The target is a bacterial protein of the YaeQ family. Its binding site is made mostly of beta strands, with help from loops and a helix, and the binder is a 126-residue nanobody.

Target sequence: MALKATIYKAVVNVADLDRNQFLDANLTLAQHPSETQERMMLRLLAWIKYANERLQFTRGLSSDDEPELWQLNDHLGIDLWIELGLPDEKRLKKACSRAQEVALFAYNSRAAEIWWQQNQNKLAAYPKLTIWYLDDAQLALLSAFADRTMTLQATLQDGGIWLSDDRNNLEIHLTAWQQPA

Starting nanobody: QVQLVESGGGLVQPGGSLRLSCAASGFSFETLRNYILGWFRQAPGQGLEAVAAINGRFGHTYYADSVKGRFTISRDNSKNTLYLQMNSLRAEDTAVYYCAAIFFSGGRVSRGEQYWGQGTLVTVSS

Structure prediction before any mutation:
Amino acid sequence: MALKATIYKAVVNVADLDRNQFLDANLTLAQHPSETQERMMLRLLAWIKYANERLQFTRGLSSDDEPELWQLNDHLGIDLWIELGLPDEKRLKKACSRAQEVALFAYNSRAAEIWWQQNQNKLAAYPKLTIWYLDDAQLALLSAFADRTMTLQATLQDGGIWLSDDRNNLEIHLTAWQQPA
Amino acid sequence: QVQLVESGGGLVQPGGSLRLSCAASGFSFETLRNYILGWFRQAPGQGLEAVAAINGRFGHTYYADSVKGRFTISRDNSKNTLYLQMNSLRAEDTAVYYCAAIFFSGGRVSRGEQYWGQGTLVTVSS
Repeated sequence: MALKATIYKAVVNVADLDRNQFLDANLTLAQHPSETQERMMLRLLAWIKYANERLQFTRGLSSDDEPELWQLNDHLGIDLWIELGLPDEKRLKKACSRAQEVALFAYNSRAAEIWWQQNQNKLAAYPKLTIWYLDDAQLALLSAFADRTMTLQATLQDGGIWLSDDRNNLEIHLTAWQQPA
Repeated sequence: QVQLVESGGGLVQPGGSLRLSCAASGFSFETLRNYILGWFRQAPGQGLEAVAAINGRFGHTYYADSVKGRFTISRDNSKNTLYLQMNSLRAEDTAVYYCAAIFFSGGRVSRGEQYWGQGTLVTVSS
């Protein structure tokens, strides 16, 4: 058994009707040995939500200093820092100090609800921070798209994300636990 | 070469209906697969809003929340024409409506190729 990342390929057509942005992408996802397929698919969903020509997957779980995804500008600054999971405030504070925008995708419903109860008052102080939540039922449906080679059509409208391939059609709604005021 | 021409706009009373048409040339709805057709609108002093779209490959339709239940997007592949049926019109639907086609190449991270009509004005007023 190798402890190497498992490589997935995704061709994604993104029609973002909220931003009037239309992108093709040929993405490579390296599923870290300690990463569930659900987390990997959530990383893909995060890429789709924030789709941009400069948005990159990082070393993720292999690096303490990098987010899961980021968008770098021409001056090596960080325009967008994307986290997955349930990080502590210290990590989110660091992200907000380094990047112009920070987005968190919280998941794992029971743990996420406890985490939110414990942290929401503290995190409200961070004007750059957006927090999305995806419940376990929707994450399981999203994970059904996983295949070593994926061809996906994604359409974003009014906060909804519609994901389709030849076998599946899914409407995903992220819950906004926090948005910049 | 690709051209989109809208028609069917006009003045209508609140609660009324209009049907917009978008005649496409330079490509075929039947032979291309990786595209989105859509209706967008721009009210005076406002930004461009996506109203409705149809996926060329899967045929799925998408609607802005502000028009769900009132507007219907459709296409006629034999006439190479996209339609927007607008029912129960409201004053806030007043805008210039544009037809658009977006083509995806399916390779590298790149912007989809976009083609736009010249627009047709819809005015909803009593």

All structures and changes in binding described here come from computer prediction, with nothing measured at the bench. Residues are numbered sequentially along each chain, without an antibody numbering scheme.

In the starting model, the nanobody's third binding loop, CDR3, pairs backbone to backbone with the target strand running from F22 to N26. CDR2 lies against target Q153, T155, W162 and S164, and the framework also touches the site. Each mutant is made from, and compared with, the working design, meaning the best one so far.

What happens when CDR3 gains a leucine through G106L? The mutant scores far below the starting design and is set aside. Binder G106 hydrogen-bonds to target D24 through its backbone, whereas the leucine version cannot be placed on the target with confidence. The loop may need glycine's small size or its freedom to bend.

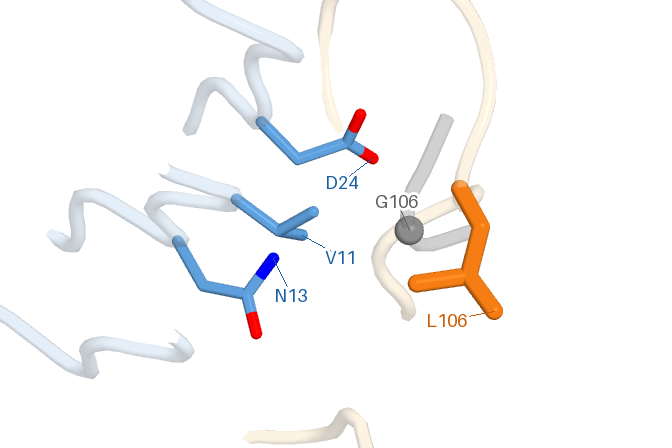
G106L is shown with the old residue in gray, the new side chain in orange, and target V11, N13 and D24 in blue. Throughout, dashed lines are the polar contacts of just the one model drawn; the text goes by what most predictions agree on, which may be fewer bonds.

How does S110M, further along CDR3, fare? Predicted affinity falls, so serine stays. Binder S110 takes part in the strand pairing through a backbone hydrogen bond with target D24. Methionine could in principle make the same bond, but the modelled complex is too uncertain to show what changes.

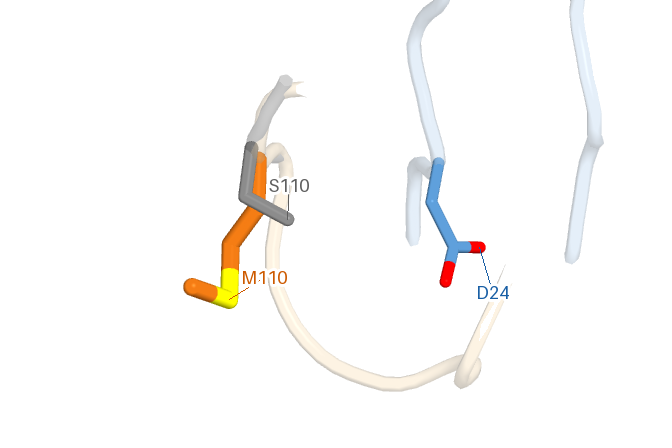
S110M is drawn beside target D24.

What comes of adding a negative charge to CDR3 with Q114E? It brings a predicted gain and joins the working design. Binder glutamine and glutamate, which are nearly identical in shape, both rest against target F22. The charge may be responsible, though the contacts do not explain the gain.

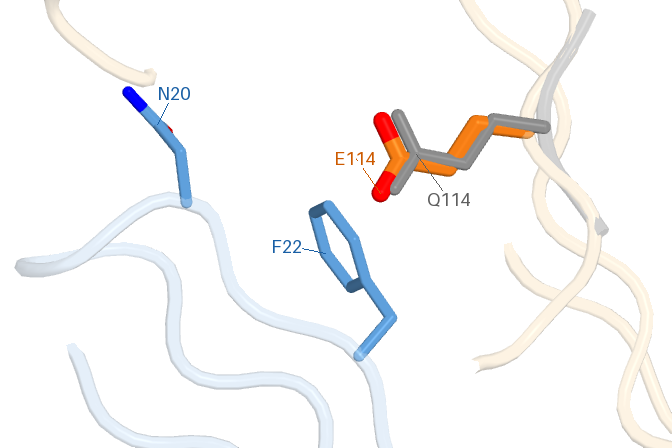
Q114E appears with target N20 and F22.

Does shortening a CDR1 side chain with I36V matter? The edit is predicted to diminish binding and is dropped. Binder I36 sits against the small side chain of target A15, which valine, one carbon smaller, only grazes. Isoleucine's extra reach probably helps close this hydrophobic contact.

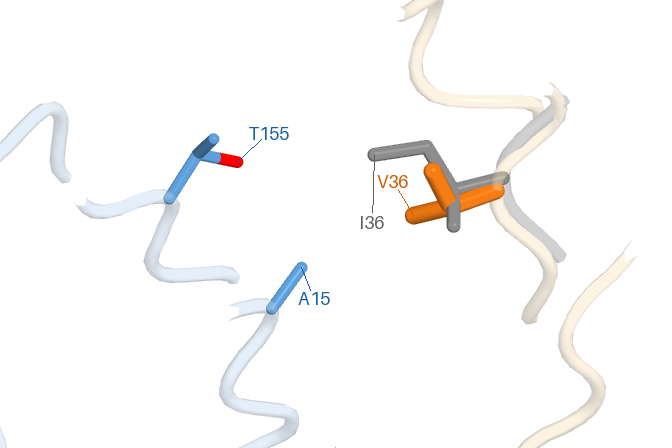
I36V is shown near target A15 and T155.

What does H60V do in CDR2? The result is a large predicted loss, and histidine is retained. Binder H60 hydrogen-bonds to target S164 and lies against target N169. Valine's side chain cannot form hydrogen bonds and has less reach, which may account for the loss, although the mutant has no reliable modelled arrangement to inspect.

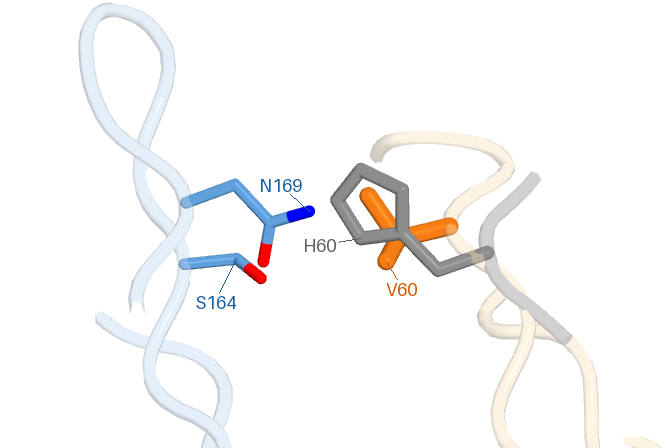
H60V is seen with target S164 and N169.

How does a ring at binder position 110, S110H, compare with serine? It scores far below the working design and is discarded. The backbone bond to target D24 survives, so that contact offers no explanation. Since methionine also loses here, a reasonable inference is that the position suits a small side chain.

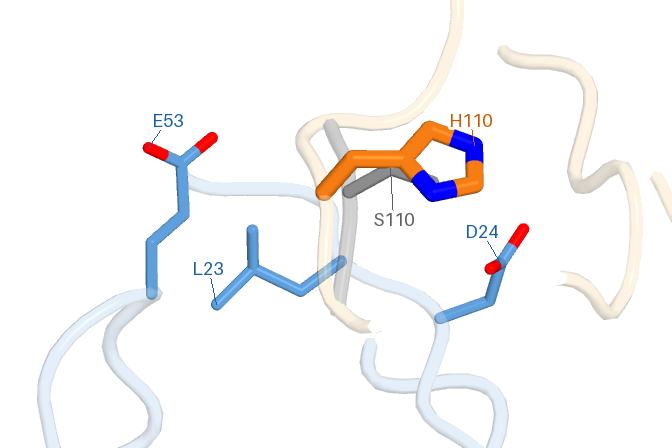
S110H is drawn with target L23, D24 and E53.

What follows when R57S removes a positive charge from CDR2? Predicted affinity falls, and arginine stays. Binder R57 forms a salt bridge with target D166, while serine makes no lasting contact with the target. The hydrogen bond from binder H60 to target S164 also disappears, suggesting that the charge pair helps hold the rest of the loop in place.

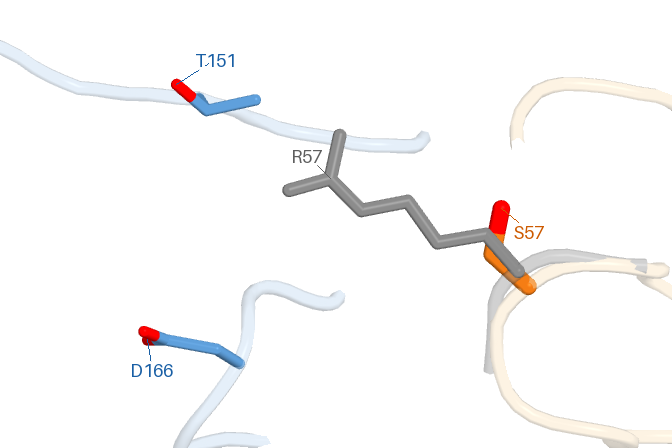
R57S appears alongside target T151 and D166.

And what of N55D, which turns a CDR2 amide into an acid? This edit is predicted to boost binding and is carried forward with Q114E. Binder N55 hydrogen-bonds to target Q153, whereas aspartate simply rests against it. Elsewhere, new hydrogen bonds link binder N34 to target N13, the backbone of binder G107 to target D24, and the backbones of binder R108 and target N26, while binder V109 loses touch with target W47. The gain may come from a resettling of the wider interface.

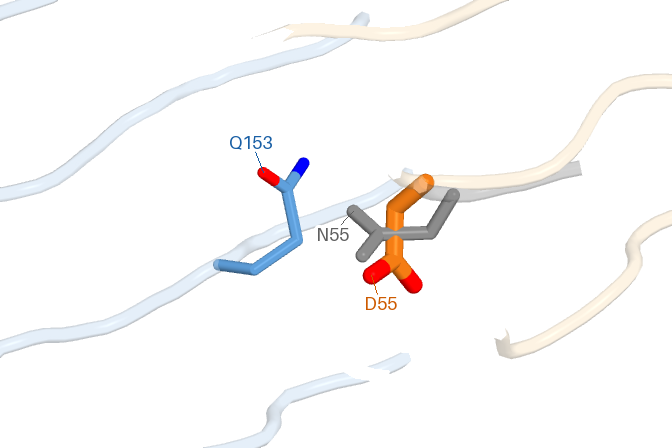
N55D is shown next to target Q153.

What is the effect of removing a CDR3 side chain with S105G? There is a predicted loss, so the edit is left behind. In the working design, binder S105 hydrogen-bonds to target D24 through both its backbone and its hydroxyl, and glycine keeps only the backbone bond. Binder G107 also loses its bond to that aspartate, and binder R111 replaces V109 against target L23. The hydroxyl probably helps anchor a stretch already rich in flexible glycines.

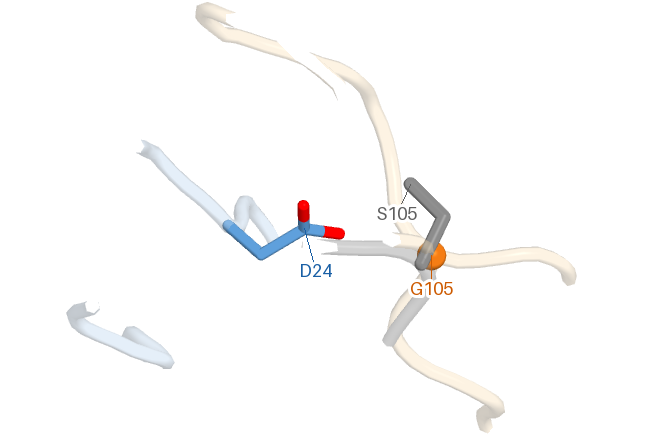
S105G is pictured with target D24.

How does the aromatic-to-aliphatic swap Y62L play out in CDR2? The mutant scores below the working design, which keeps its tyrosine. Binder Y62 lies against target T155 and W162. Leucine touches both and adds target Q157, but binder I36 comes away from target A15. A flat ring may seat the nanobody better here, even though leucine has more neighbours.

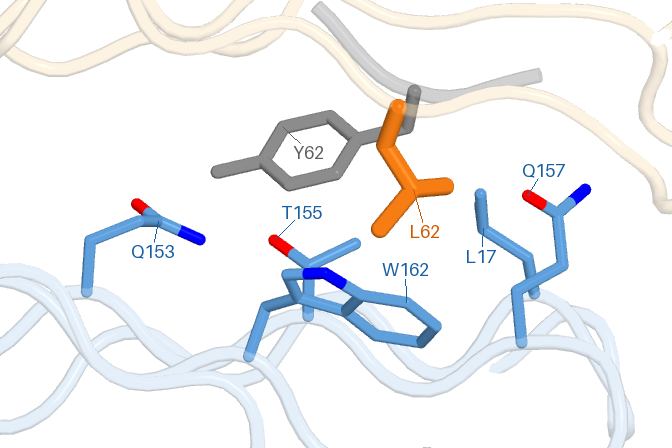
Y62L is shown among target L17, Q153, T155, Q157 and W162.

What happens when F104H exchanges one ring for another in CDR3? Predicted affinity falls sharply, and phenylalanine remains. Binder F104 nestles among target N13, V14, F22, L23 and D24, spanning two strands. With histidine, the prediction settles on no dependable complex. A smaller, more polar ring is probably a poor substitute in so enclosed a spot.

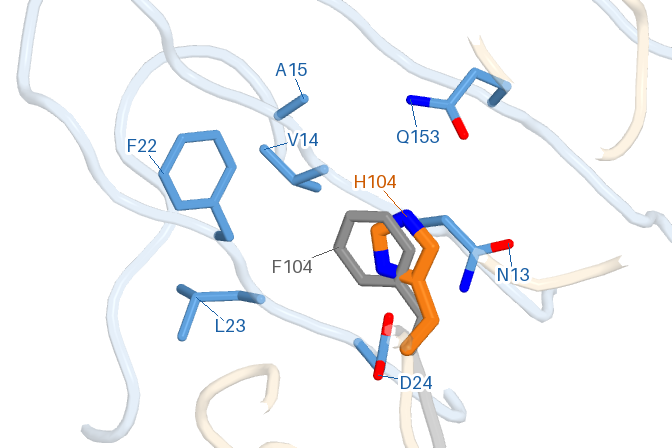
F104H is drawn amid target N13, V14, A15, F22, L23, D24 and Q153.

Where does H60A leave the design? It gives a predicted loss and is not adopted. Alanine lacks the binder histidine's hydrogen bond and only brushes target S164 and N169. Binder F58 picks up target T151, while binder F104 loses target V14. Together with the valine result, this suggests that histidine's reach and polarity both may matter at position 60.

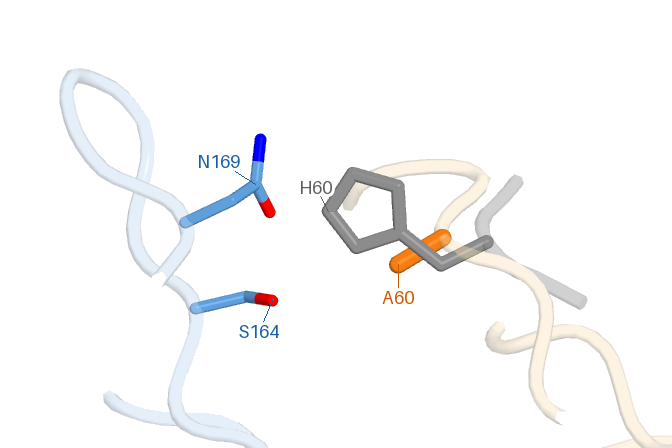
H60A appears with target S164 and N169.

How does the interface respond to a lysine in CDR3, F104K? The predicted loss is large, and the working design is unchanged. The broad contact of binder F104 gives way to a complex too uncertain to interpret. Lysine is flexible and costly to bury, and its result, like histidine's, points to a need for a large nonpolar surface here.

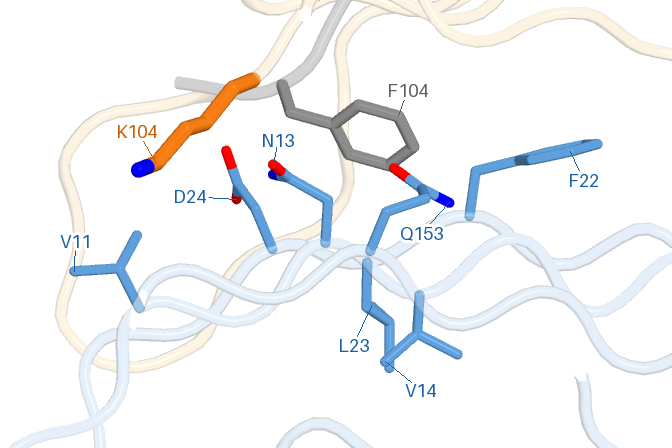
F104K is shown with target V11, N13, V14, F22, L23, D24 and Q153.

Does adding a hydroxyl in CDR2 with F58Y change anything? The mutant scores about level with the working design, so phenylalanine is kept. Both binder rings lie against target Q153, S164, D165 and D166, and tyrosine adds a hydrogen bond to the backbone of target T151. However, the backbone bonds from binder G107 to target D24 and from binder R108 to target N26 are lost. These changes may cancel out.

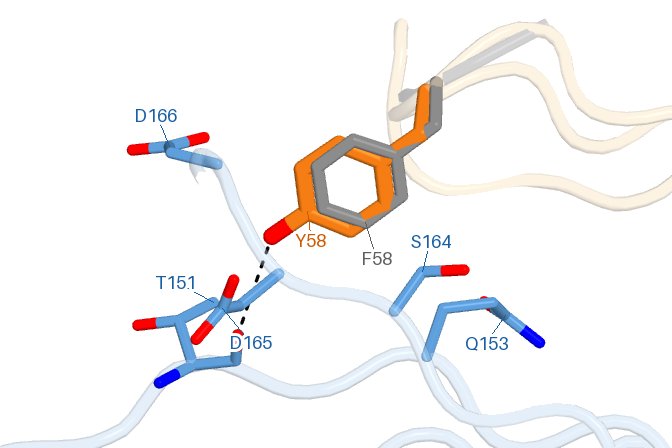
F58Y is seen beside target T151, Q153, S164, D165 and D166.

What does an extra methyl group in CDR3, G112A, do? Predicted affinity rises, and the edit enters the working design. Alanine preserves the binder glycine's backbone hydrogen bond with target F22 and also presses against that residue. Binder V109 regains target W47, although binder D55, F58 and G107 give up contacts with target Q153, D166 and D24, respectively. The methyl plausibly fills a small gap, and it may also stiffen the paired strand.

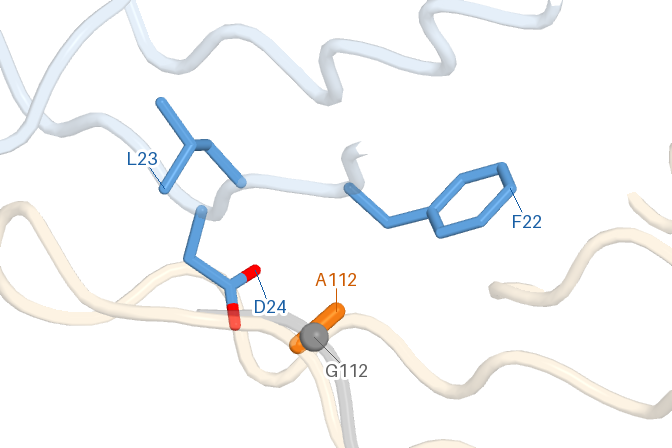
G112A is drawn with target F22, L23 and D24.

The best design overall combines N55D, G112A and Q114E, and it scores far above the starting nanobody.

Final sequence: QVQLVESGGGLVQPGGSLRLSCAASGFSFETLRNYILGWFRQAPGQGLEAVAAIDGRFGHTYYADSVKGRFTISRDNSKNTLYLQMNSLRAEDTAVYYCAAIFFSGGRVSRAEEYWGQGTLVTVSS

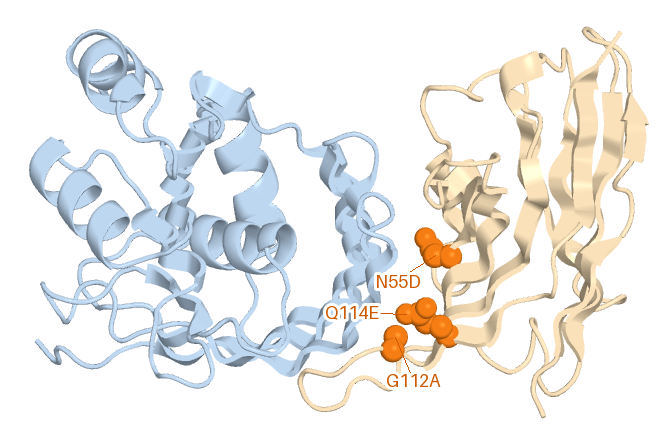
The final complex is shown with the target in pale blue, the binder in pale orange, and the side chains that differ from the start as orange spheres.

Against this target, the predictions favor a CDR3 that pairs its backbone with target F22, D24 and N26 and sets a large nonpolar ring, binder F104, across the neighbouring strands. Around that ring they favor small binder residues: serine at 105 to hydrogen-bond with target D24, glycine at 106, serine at 110, and alanine at 112 against target F22. That target phenylalanine is a hub, also touched by binder F40, I102 and E114, and glutamate is preferred to glutamine at the last of these.

In CDR2, the predictions favor arginine at 57 for target D166, histidine at 60 for target S164, and tyrosine at 62 for target T155 and W162. Either phenylalanine or tyrosine serves at binder position 58, and aspartate is preferred to asparagine at 55, perhaps indirectly. In CDR1, isoleucine at 36 supplies the reach to meet target A15. The predictions argue against bulk at binder positions 106 and 110, polar or charged replacements at 104, and smaller side chains at 36, 57, 60, 62 and 105.